The target was molybdenum cofactor biosynthesis protein, possibly a single domain of it.

Target sequence: MNAQTMPHSGRIILPLLDNNGAPMPHDALVRSLADTFGGVTASPARGAWIARDGRTDDEPVVVYAISSDQPPHRLLCAAAWVLSATLQDAVFVEIDGAATILHR

Starting antibody Fv, with the heavy (HC) and light (LC) variable domains each numbered sequentially: VH: QVQLQQSGAEVKKPGESLKISCKGSGYTFTDYSIGWVRQMPGKGLEWMGIIMPDLNMKRYSPSFQGQVTISADKSISTAYMQWSSLKASDTAMYYCARSGGFVRTGDSVRLDLYFLIWGQGTMVTVSS VL: DIQMTQSPSTLSASVGDRVTITCRASQSISNYLAWYQQKPGKAPKLLIYQASTLQSGVPSRFSGSESGTEFTLTISSLQPDDFATYYCQQTYVLPLTFGQGTKLEIK

Structure prediction before any mutation:
């Protein structure tokens, strides 16, 4: 019996809606990530964050999880496409356990 | 040397199909987006669309949605634009241009969609 | 979608003049604006990106600035090589959009 090792893993976290309340391109992203990396797990989740001023941000999100033999910069390409195609100011990406915020 | 080499000029009749090409060299093709720009004779620049070849993600200008097809073949570092049925109003110069790329500044990564590298253009003439 | 309004459409000037070309965005685009120069029969050439950053190899007489949604390309002392058509482009969000262009002609 052989196990297949995937040397890279990552996550992209997107809200359900962009900053203008328009839907994020979740279906297109799922298809592209699956085609590119051989699979993706898209999980609904709740994102909560407390700003420095004490305000709580609390919103539904989708977590896209990838395990891959592909180089990690390809996940940054996906996040960059999301930034270019939507009105988001930043996208959270985690690559090999390290969090990155890709800014506009 | 980073280059985009476009296919040669085309003379066509209305109703004919056409596929023009844009081959990238001197860089890693899948790390960058390719945009397409139309310039009708004596007119300004019009953004037609963009493709990110690595992910096969593309977006069209609303004015061109449904009018053309943008595609890429990663194995030969080539992007394409295709018409299924040309019109006389498609007579124009067509440029491909490389946009997008990551700029790392400390712990930050930034993307800006300006066009630094341009192909030489493909003149398409459609006339009866 | 973001509209880019460029003015003037045509500008006549003499060698040595200071010229200014303006581009206005229909909404905030931060500093995500590029300027291009195009000569007849040639592909556009990038001059400035991020509103004010001069591309490598572009003469220092070119500069860019921004105020709110208004962006300005300035040529401090016009040279013969600068007679061309100039375009702005917002690079903030898809669909990317160009201004209508400014033809800079010899007076």
């Amino acid at each position: 019996m052989n196990a297949q090792t995937m040397p890279h893993s990552g996550r992209i976290i997107l809200p359900l809606l962009d900053n203008n309340g328009a839907p994020m391109p979740h279906d297109a992203l799922v298809r592209s990530l699956a085609d590119t990396f051989g699979g993706v797990t898209a999980s609904p989740a709740r994102g909560a964050w407390i700003a420095r001023d004490g305000r709580t941000d609390d919103e539904p999100v989708v977590v896209y999880a990838i395990s891959s033999d592909q180089p990690p910069h390809r996940l940054l390409c996906a996040a960059a496409w999301v930034l270019s195609a939507t009105l988001q100011d930043a996208v959270f990406v985690e690559i090999d356990g390290a969090a990155t915020i890709l800014h506009r | 040397q980073v280059q985009l080499q476009q296919s040669g000029a085309e003379v066509k009749k209305p109703g004919e199909s056409l596929k023009i090409s844009c081959k990238g060299s001197g860089y890693t093709f899948t790390d960058y987006s390719i945009g397409w720009v139309r310039q009708m004779p004596g007119k300004g620049l019009e953004w037609m669309g963009i493709i990110m070849p690595d992910l096969n993600m593309k977006r069209y200008s609303p004015s061109f949605q449904g009018q053309v097809t943008i595609s890429a073949d990663k194995s030969i570092s080539t992007a394409y634009m295709q018409w299924s049925s040309l019109k006389a109003s498609d007579t124009a110069m067509y440029y491909c241009a490389r946009s997008g790329g990551f700029v790392r500044t400390g712990d930050s990564v930034r993307l800006d969609l300006y066009f630094l590298i341009w192909g030489q253009g493909t003149m398409v003439t459609v006339s009866s | 979608d973001i509209q880019m309004t460029q003015s003037p459409s045509t500008l006549s000037a003499s060698v040595g003049d200071r010229v200014t070309i303006t581009c206005r965005a229909s909404q905030s685009i931060s500093n995500y604006l590029a300027w291009y120069q195009q000569k007849p029969g040639k592909a556009p050439k990038l001059l400035i990106y991020q509103a004010s950053t001069l591309q490598s190899g572009v003469p220092s007489r070119f500069s860019g600035s921004e105020s709110g949604t208004e962006f300005t390309l300035t040529i401090s002392s016009l040279q013969p090589d600068d007679f061309a058509t100039y375009y702005c482009q917002q690079t903030y969000v898809l669909p990317l959009t160009f201004g209508q262009g400014t033809k800079l002609e010899i007076k």

All structures and changes in binding described here were predicted by calculation, and none was measured.

The first design made the substitution HC L55H in CDR-H2. The starting antibody, which served as the template, could not be placed reliably on the target, so L55 had no assignable partners. The calculation disfavored the change. The histidine variant had no dependable placement either, leaving no contacts to explain the result.

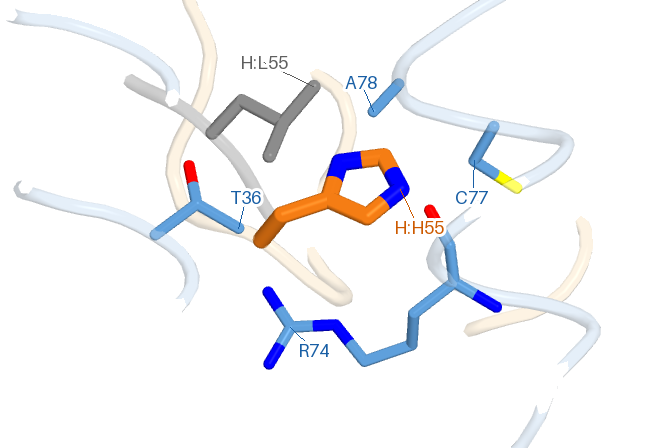
HC L55H is shown with target T36, R74, C77 and A78, with the old side chain in gray, the new one in orange and target residues in blue. The close-ups each come from a single predicted structure, whose polar contacts are dashed; the description keeps to bonds found in a majority of the models.

The next design combined HC F102K, R110S and L111M in CDR-H3 with LC Y92L in CDR-L3, all at positions without known partners. This set was also disfavored. The binding mode remained uncertain, and no single substitution could be blamed.

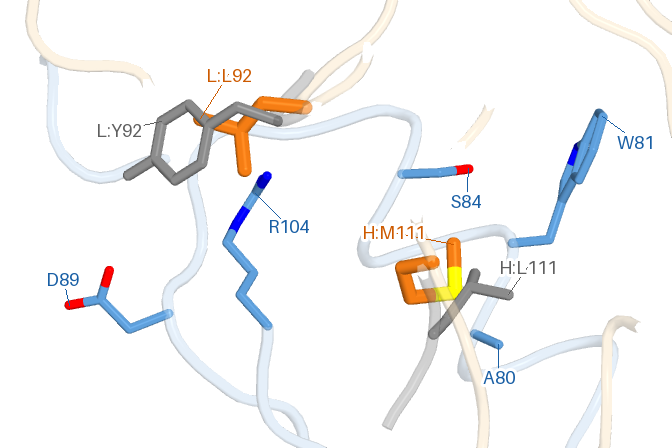
HC L111M and LC Y92L appear with target A80, W81, S84, D89 and R104.

HC D31I (CDR-H1), L55I and R110K were then tried with LC Y32W (CDR-L1). Again, the original residues had no established contacts. The calculation preferred the template. Greater hydrophobicity at HC 31 and a larger ring at LC 32 had not produced a well-defined complex in this combination.

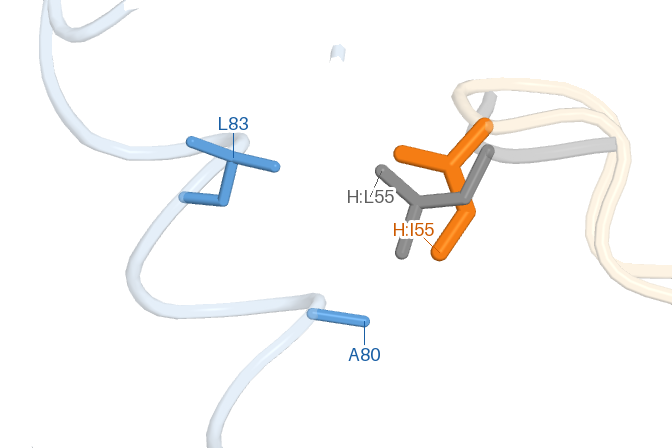
HC L55I is drawn with target A80 and L83, with the old binder overlaid on the new pose.

Another design paired HC M57W and R59I in CDR-H2 with LC Y92W and L94T in CDR-L3, where the template's contacts were equally unknown. It was disfavored. Despite the added tryptophans, which offer broad surfaces for burial, the antibody still found no convincing position.

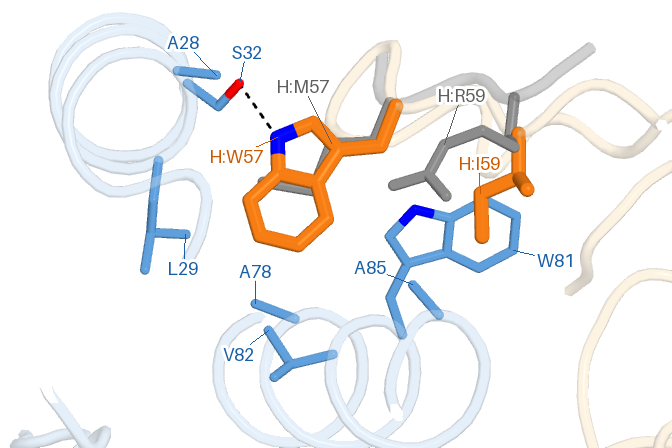
HC M57W and R59I are shown with target A28, L29, S32, A78, W81, V82 and A85.

HC K58R exchanged one positive side chain for another at a CDR-H2 position with no identified partner. The calculation was indifferent, as might be expected of a conservative change. The complex stayed poorly defined, and the template was retained.

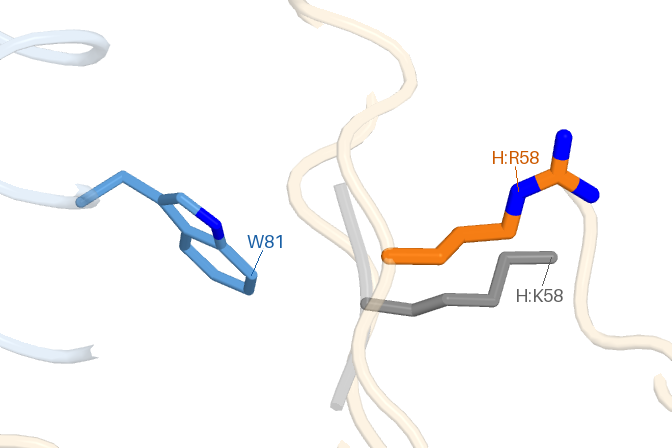
HC K58R is shown beside target W81.

LC Y32K replaced a CDR-L1 tyrosine, likewise without assignable contacts, by a flexible, positively charged residue. This substitution was strongly favored, and the design became the template. The antibody now had a credible placement, in which LC K32 only grazed target R104. So faint a contact between like charges did not explain the gain. Removing the ring may have let the neighboring loops settle against the target.

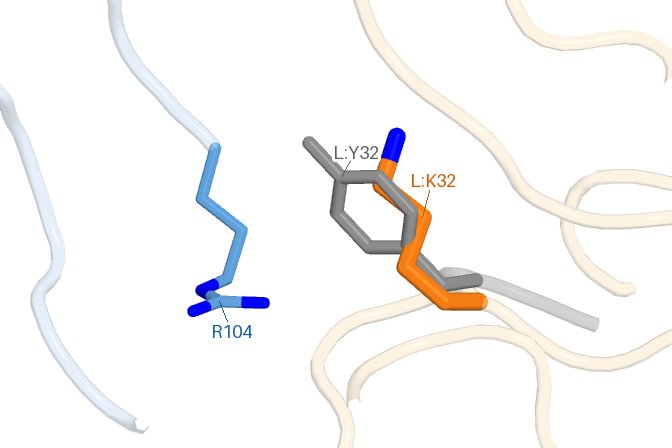
LC Y32K is shown beside target R104.

HC L55S and M57Y were made on this new template. HC L55 had rested against target T36, C77 and A78, with a backbone hydrogen bond to S32, while HC M57 had met target L29, S32 and W81. The calculation strongly disfavored the pair, and the complex lost its defined pose. Serine probably supplied too little nonpolar surface, or the rigid tyrosine fitted poorly where methionine could bend. The design did not separate these possibilities.

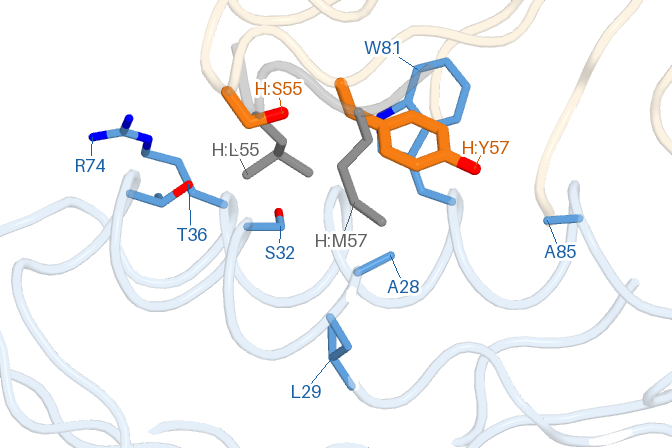
HC L55S and M57Y appear with target A28, L29, S32, T36, R74, W81 and A85.

In the design carrying HC D31H and G106P, the original aspartate had brushed target H73, and the CDR-H3 glycine had made no persistent contact. Neither design was preferred, so the template stood. HC P106 now lay against target H73, whereas HC H31 had no lasting partner, suggesting an exchange of minor contacts at the edge of the site.

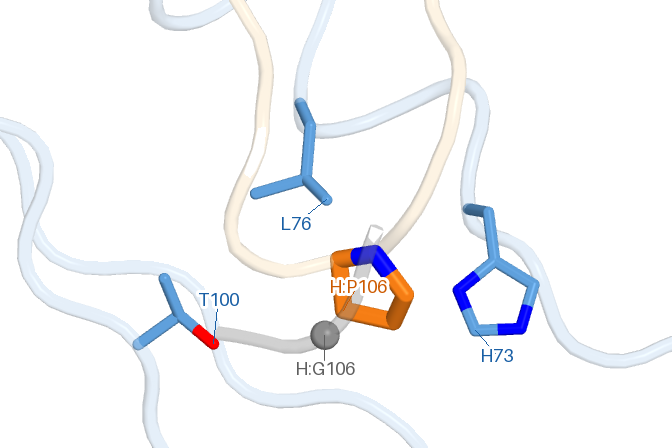
HC G106P is drawn with target H73, L76 and T100.

HC D54L, R104Y and L111M were next combined with LC L94F. HC D54 had formed a salt bridge with target R74, HC R104 had lacked a steady partner, and HC L111 had touched target A80. LC L94 had contacted target S84 and A85, with a main-chain hydrogen bond to S84. The calculation favored this design, and all four substitutions entered the template.

HC L54 lay against target T36 and R74 and hydrogen-bonded to T36 through its backbone. HC M111 reached target A80, L83 and S84 and formed a main-chain hydrogen bond with H103, while HC Y104 remained unengaged. LC F94 touched target W81, S84 and A85. Elsewhere, HC L55 gained target W81, HC F102 gained target L76 and L102, and framework HC K74 no longer lay close to the like charge of target R74. Broader nonpolar packing plausibly outweighed the lost salt bridge, although no substitution could be credited individually.

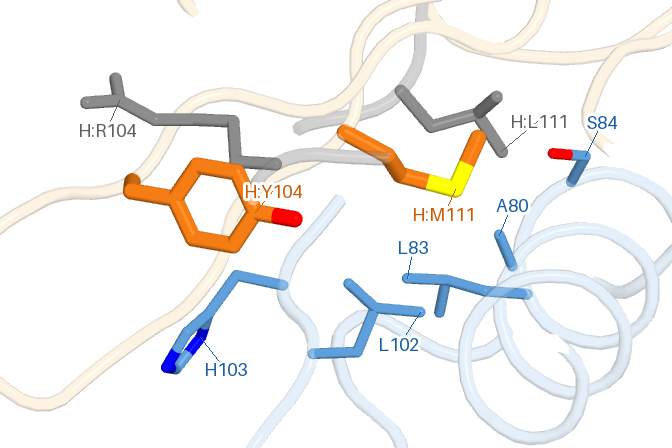
HC L111M and R104Y are shown with target A80, L83, S84, L102 and H103.

HC K58T, V109D and R110D were then tested with the reversion LC F94L. HC K58 had skimmed target W81, and HC R110 had leaned on target H103. HC V109 had touched target T100 and L102, with main-chain hydrogen bonds to I101 and H103, and LC F94 had covered target W81, S84 and A85.

The result was essentially neutral, and the template was kept. None of the new HC residues held a steady contact, and LC L94 retained only target A85. HC F102 lost target L102 and HC M111 lost target S84, while HC Y104 gained target L76. The contacts did not explain why so much loss was tolerated.

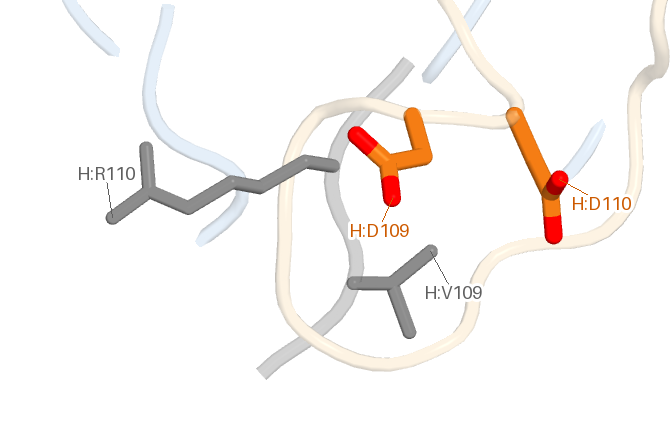
HC V109D and R110D are shown with the old binder overlaid on the new pose and no target residue near enough to draw.

HC R59N shortened and neutralized a CDR-H2 side chain that had lain against target W81. It was favored by the calculation and carried forward. The asparagine still met W81, but the antibody shifted. HC L55 gained target R74 and C77, and HC M57 gained target A78, while HC L54 lost its hold on target T36 and HC D31 lost a hydrogen bond to target H73. The smaller residue may have allowed CDR-H2 to seat better on the helical surface.

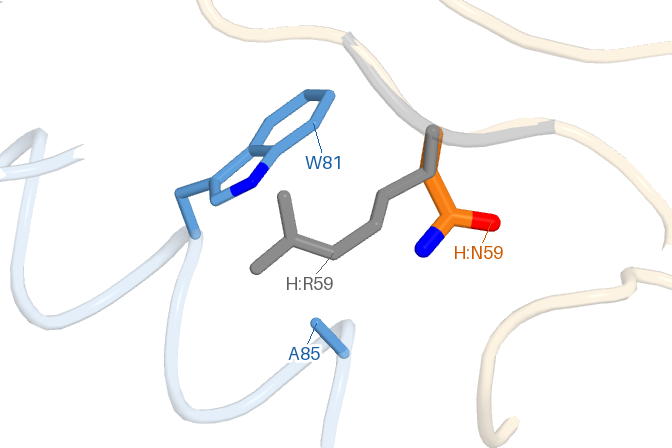
HC R59N appears with target W81 and A85, with the old binder overlaid on the new pose.

HC M57F put an aromatic ring in place of the methionine that contacted target S32, A78 and W81. The calculation disfavored it. Phenylalanine kept those partners and added target L29, but the hydrogen bond between LC Q27 and target N20 disappeared. A bulky ring here may have tilted the antibody, so that a local gain cost a distant interaction.

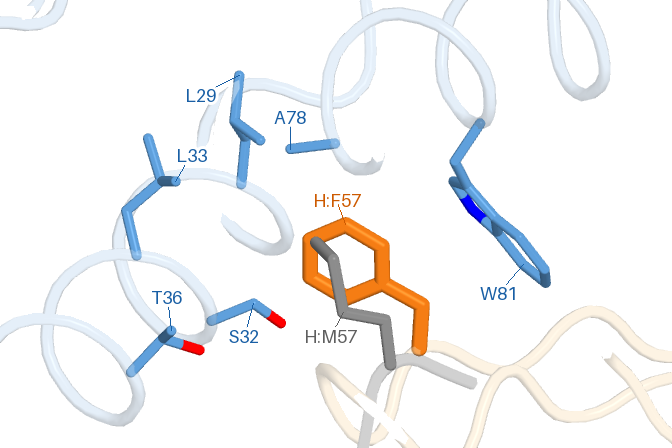
HC M57F is drawn with target L29, S32, L33, T36, A78 and W81.

HC F102K and L113N both altered CDR-H3, where F102 had rested on target A80 and W81 and L113 had made only glancing contact with target S84. The pair was favored and joined the template. HC K102 had no stable partner, HC N113 hydrogen-bonded to target S84, and HC V103 gained target C77. An amide suits a serine hydroxyl, and the loop may also have settled better without the ring, but the two effects were not isolated. F102K had earlier belonged to a disfavored set, which showed how little a group result says about each member.

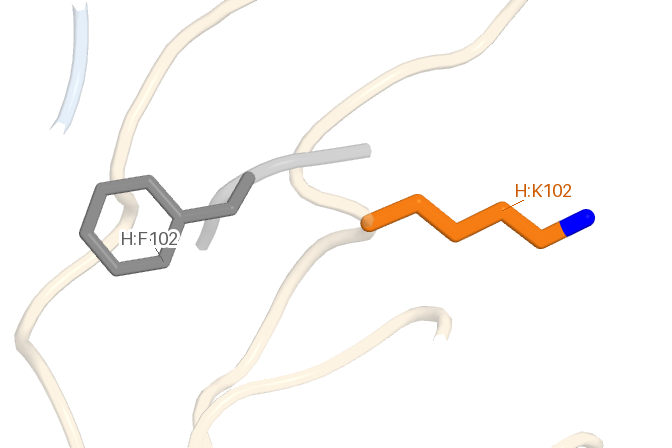
HC F102K is shown with the old binder overlaid on the new pose and no target residue within drawing range.

HC V109L and M111T followed. In the template, HC V109 had touched target L76, C77 and L102, and HC M111 had spanned target A80, W81 and S84. This combination was disfavored. HC L109 met target A80 and L102, whereas HC T111 only brushed target L83, S84 and R104. Contact with target C77 passed from HC V103 to Y104. Threonine was perhaps too short and polar to cover W81, though the larger residue at HC 109 could also have displaced the loop.

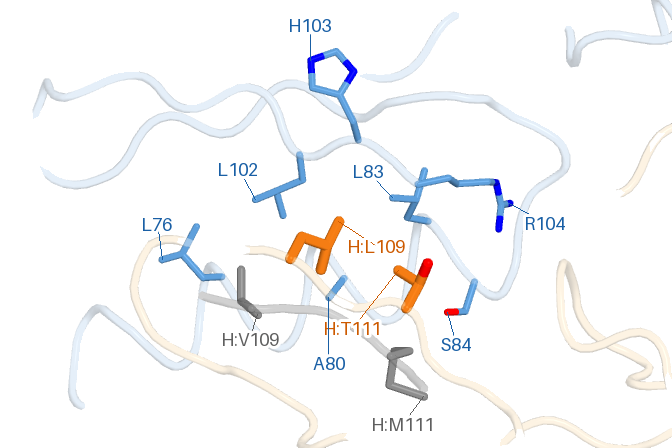
HC V109L and M111T appear with target L76, A80, L83, S84, L102, H103 and R104.

HC M57I offered a branched aliphatic residue to the methionine's partners, target S32, A78 and W81. The calculation showed no real preference, and methionine stayed. Isoleucine gave up A78 but kept S32 and W81. Taken with the phenylalanine result, this suggested that the position suited a medium-sized nonpolar side chain.

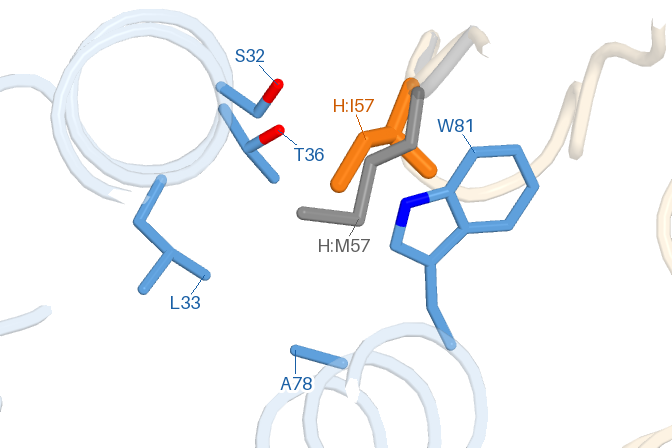
HC M57I is shown with target S32, L33, T36, A78 and W81.

HC L54P and Y104N replaced a leucine lying against target R74 and C77 and a tyrosine lying against target H73. The design was strongly disfavored. HC P54 kept only R74, and HC N104 made marginal contact with target H73, L76 and C77. Both changes reduced the surface available for packing, and proline may also have strained CDR-H2. Either could have caused the decline.

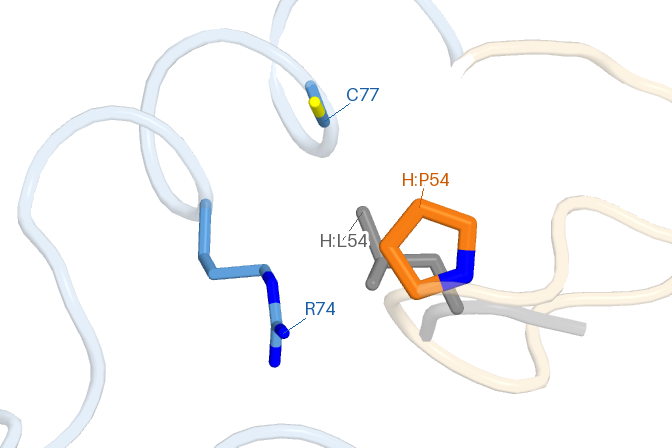
HC L54P is drawn with target R74 and C77.

The reversion HC M111L tested the residue that spanned target A80, W81 and S84. It made little difference to the calculation, and the template was unchanged. Leucine retained only W81. Covering that ring with a sizable nonpolar side chain was apparently sufficient, consistent with the poorer showing of the threonine-containing design.

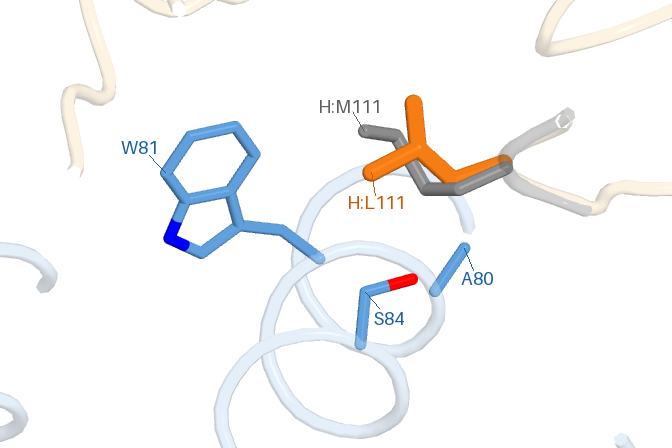
HC M111L is shown with target A80, W81 and S84.

HC M57I and Y104F were combined with LC Y92S and F94M. HC M57 had contacted target S32, A78 and W81, and HC Y104 had contacted target H73. LC Y92 had lain against target L87 and R104, hydrogen-bonding to D89 and, through its backbone, to R104. LC F94 had covered target W81, S84 and A85, with a main-chain bond to S84.

The calculation strongly disfavored this set. LC M94 preserved the phenylalanine's contacts and HC F104 added target L76, but HC I57 kept only target W81. LC S92 retained just the backbone bond to target R104, and LC Q27 lost its bond to target N20. Since M57I alone had been neutral, removal of the LC 92 tyrosine was the likeliest cause, though it was not tested separately.

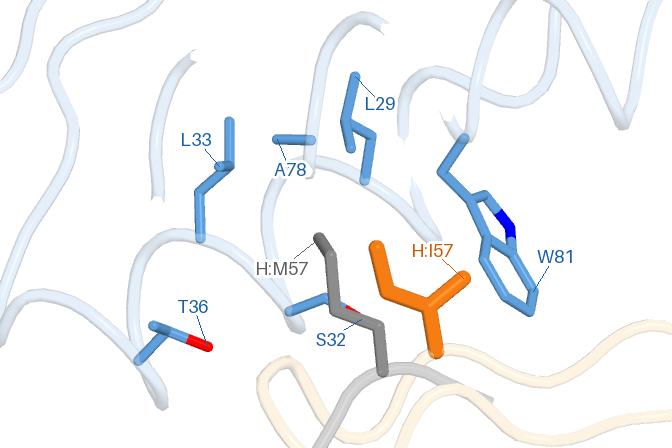
HC M57I appears with target L29, S32, L33, T36, A78 and W81.

The best design overall carried HC D54L, R59N, F102K, R104Y, L111M and L113N, together with LC Y32K and L94F. It had a confidently modelled interface and was strongly favored over the starting antibody.

Its sequence was: VH: QVQLQQSGAEVKKPGESLKISCKGSGYTFTDYSIGWVRQMPGKGLEWMGIIMPLLNMKNYSPSFQGQVTISADKSISTAYMQWSSLKASDTAMYYCARSGGKVYTGDSVRMDNYFLIWGQGTMVTVSS VL: DIQMTQSPSTLSASVGDRVTITCRASQSISNKLAWYQQKPGKAPKLLIYQASTLQSGVPSRFSGSESGTEFTLTISSLQPDDFATYYCQQTYVFPLTFGQGTKLEIK

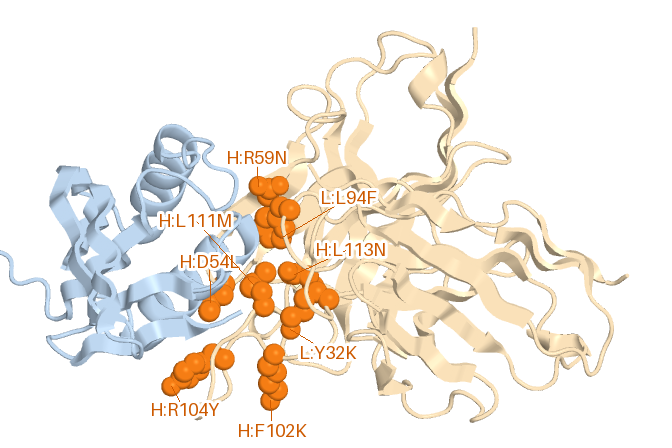
The whole final complex is shown with the target in pale blue, the binder in pale orange and side chains that differ from the start as orange spheres.

The predictions favored mainly nonpolar coverage of the target's helical surface from R74 to A85, centered on C77 and W81. HC I50, M52, M57, N59 and M111 and LC F94 surrounded target W81, while HC M52, L54, L55, V103 and V109 covered target C77. The favored pattern was leucine at HC 54 and 55, methionine or isoleucine at HC 57, asparagine rather than arginine at HC 59, and methionine or leucine at HC 111. Around this core, HC Y104 met target H73, and hydrogen bonds joined HC N113 to target S84, LC Q27 to target N20 and LC Y92 to target D89. Lysine in place of tyrosine at LC 32 gave the largest isolated predicted gain, although its contacts did not reveal why.

The calculations argued against an aromatic ring at HC 57. With less certainty, because these changes came in groups, they also argued against proline at HC 54 and small polar residues at HC 55, 104 and 111 or LC 92. Throughout, the fit of the whole interface appeared to matter more than additional contacts at any one position.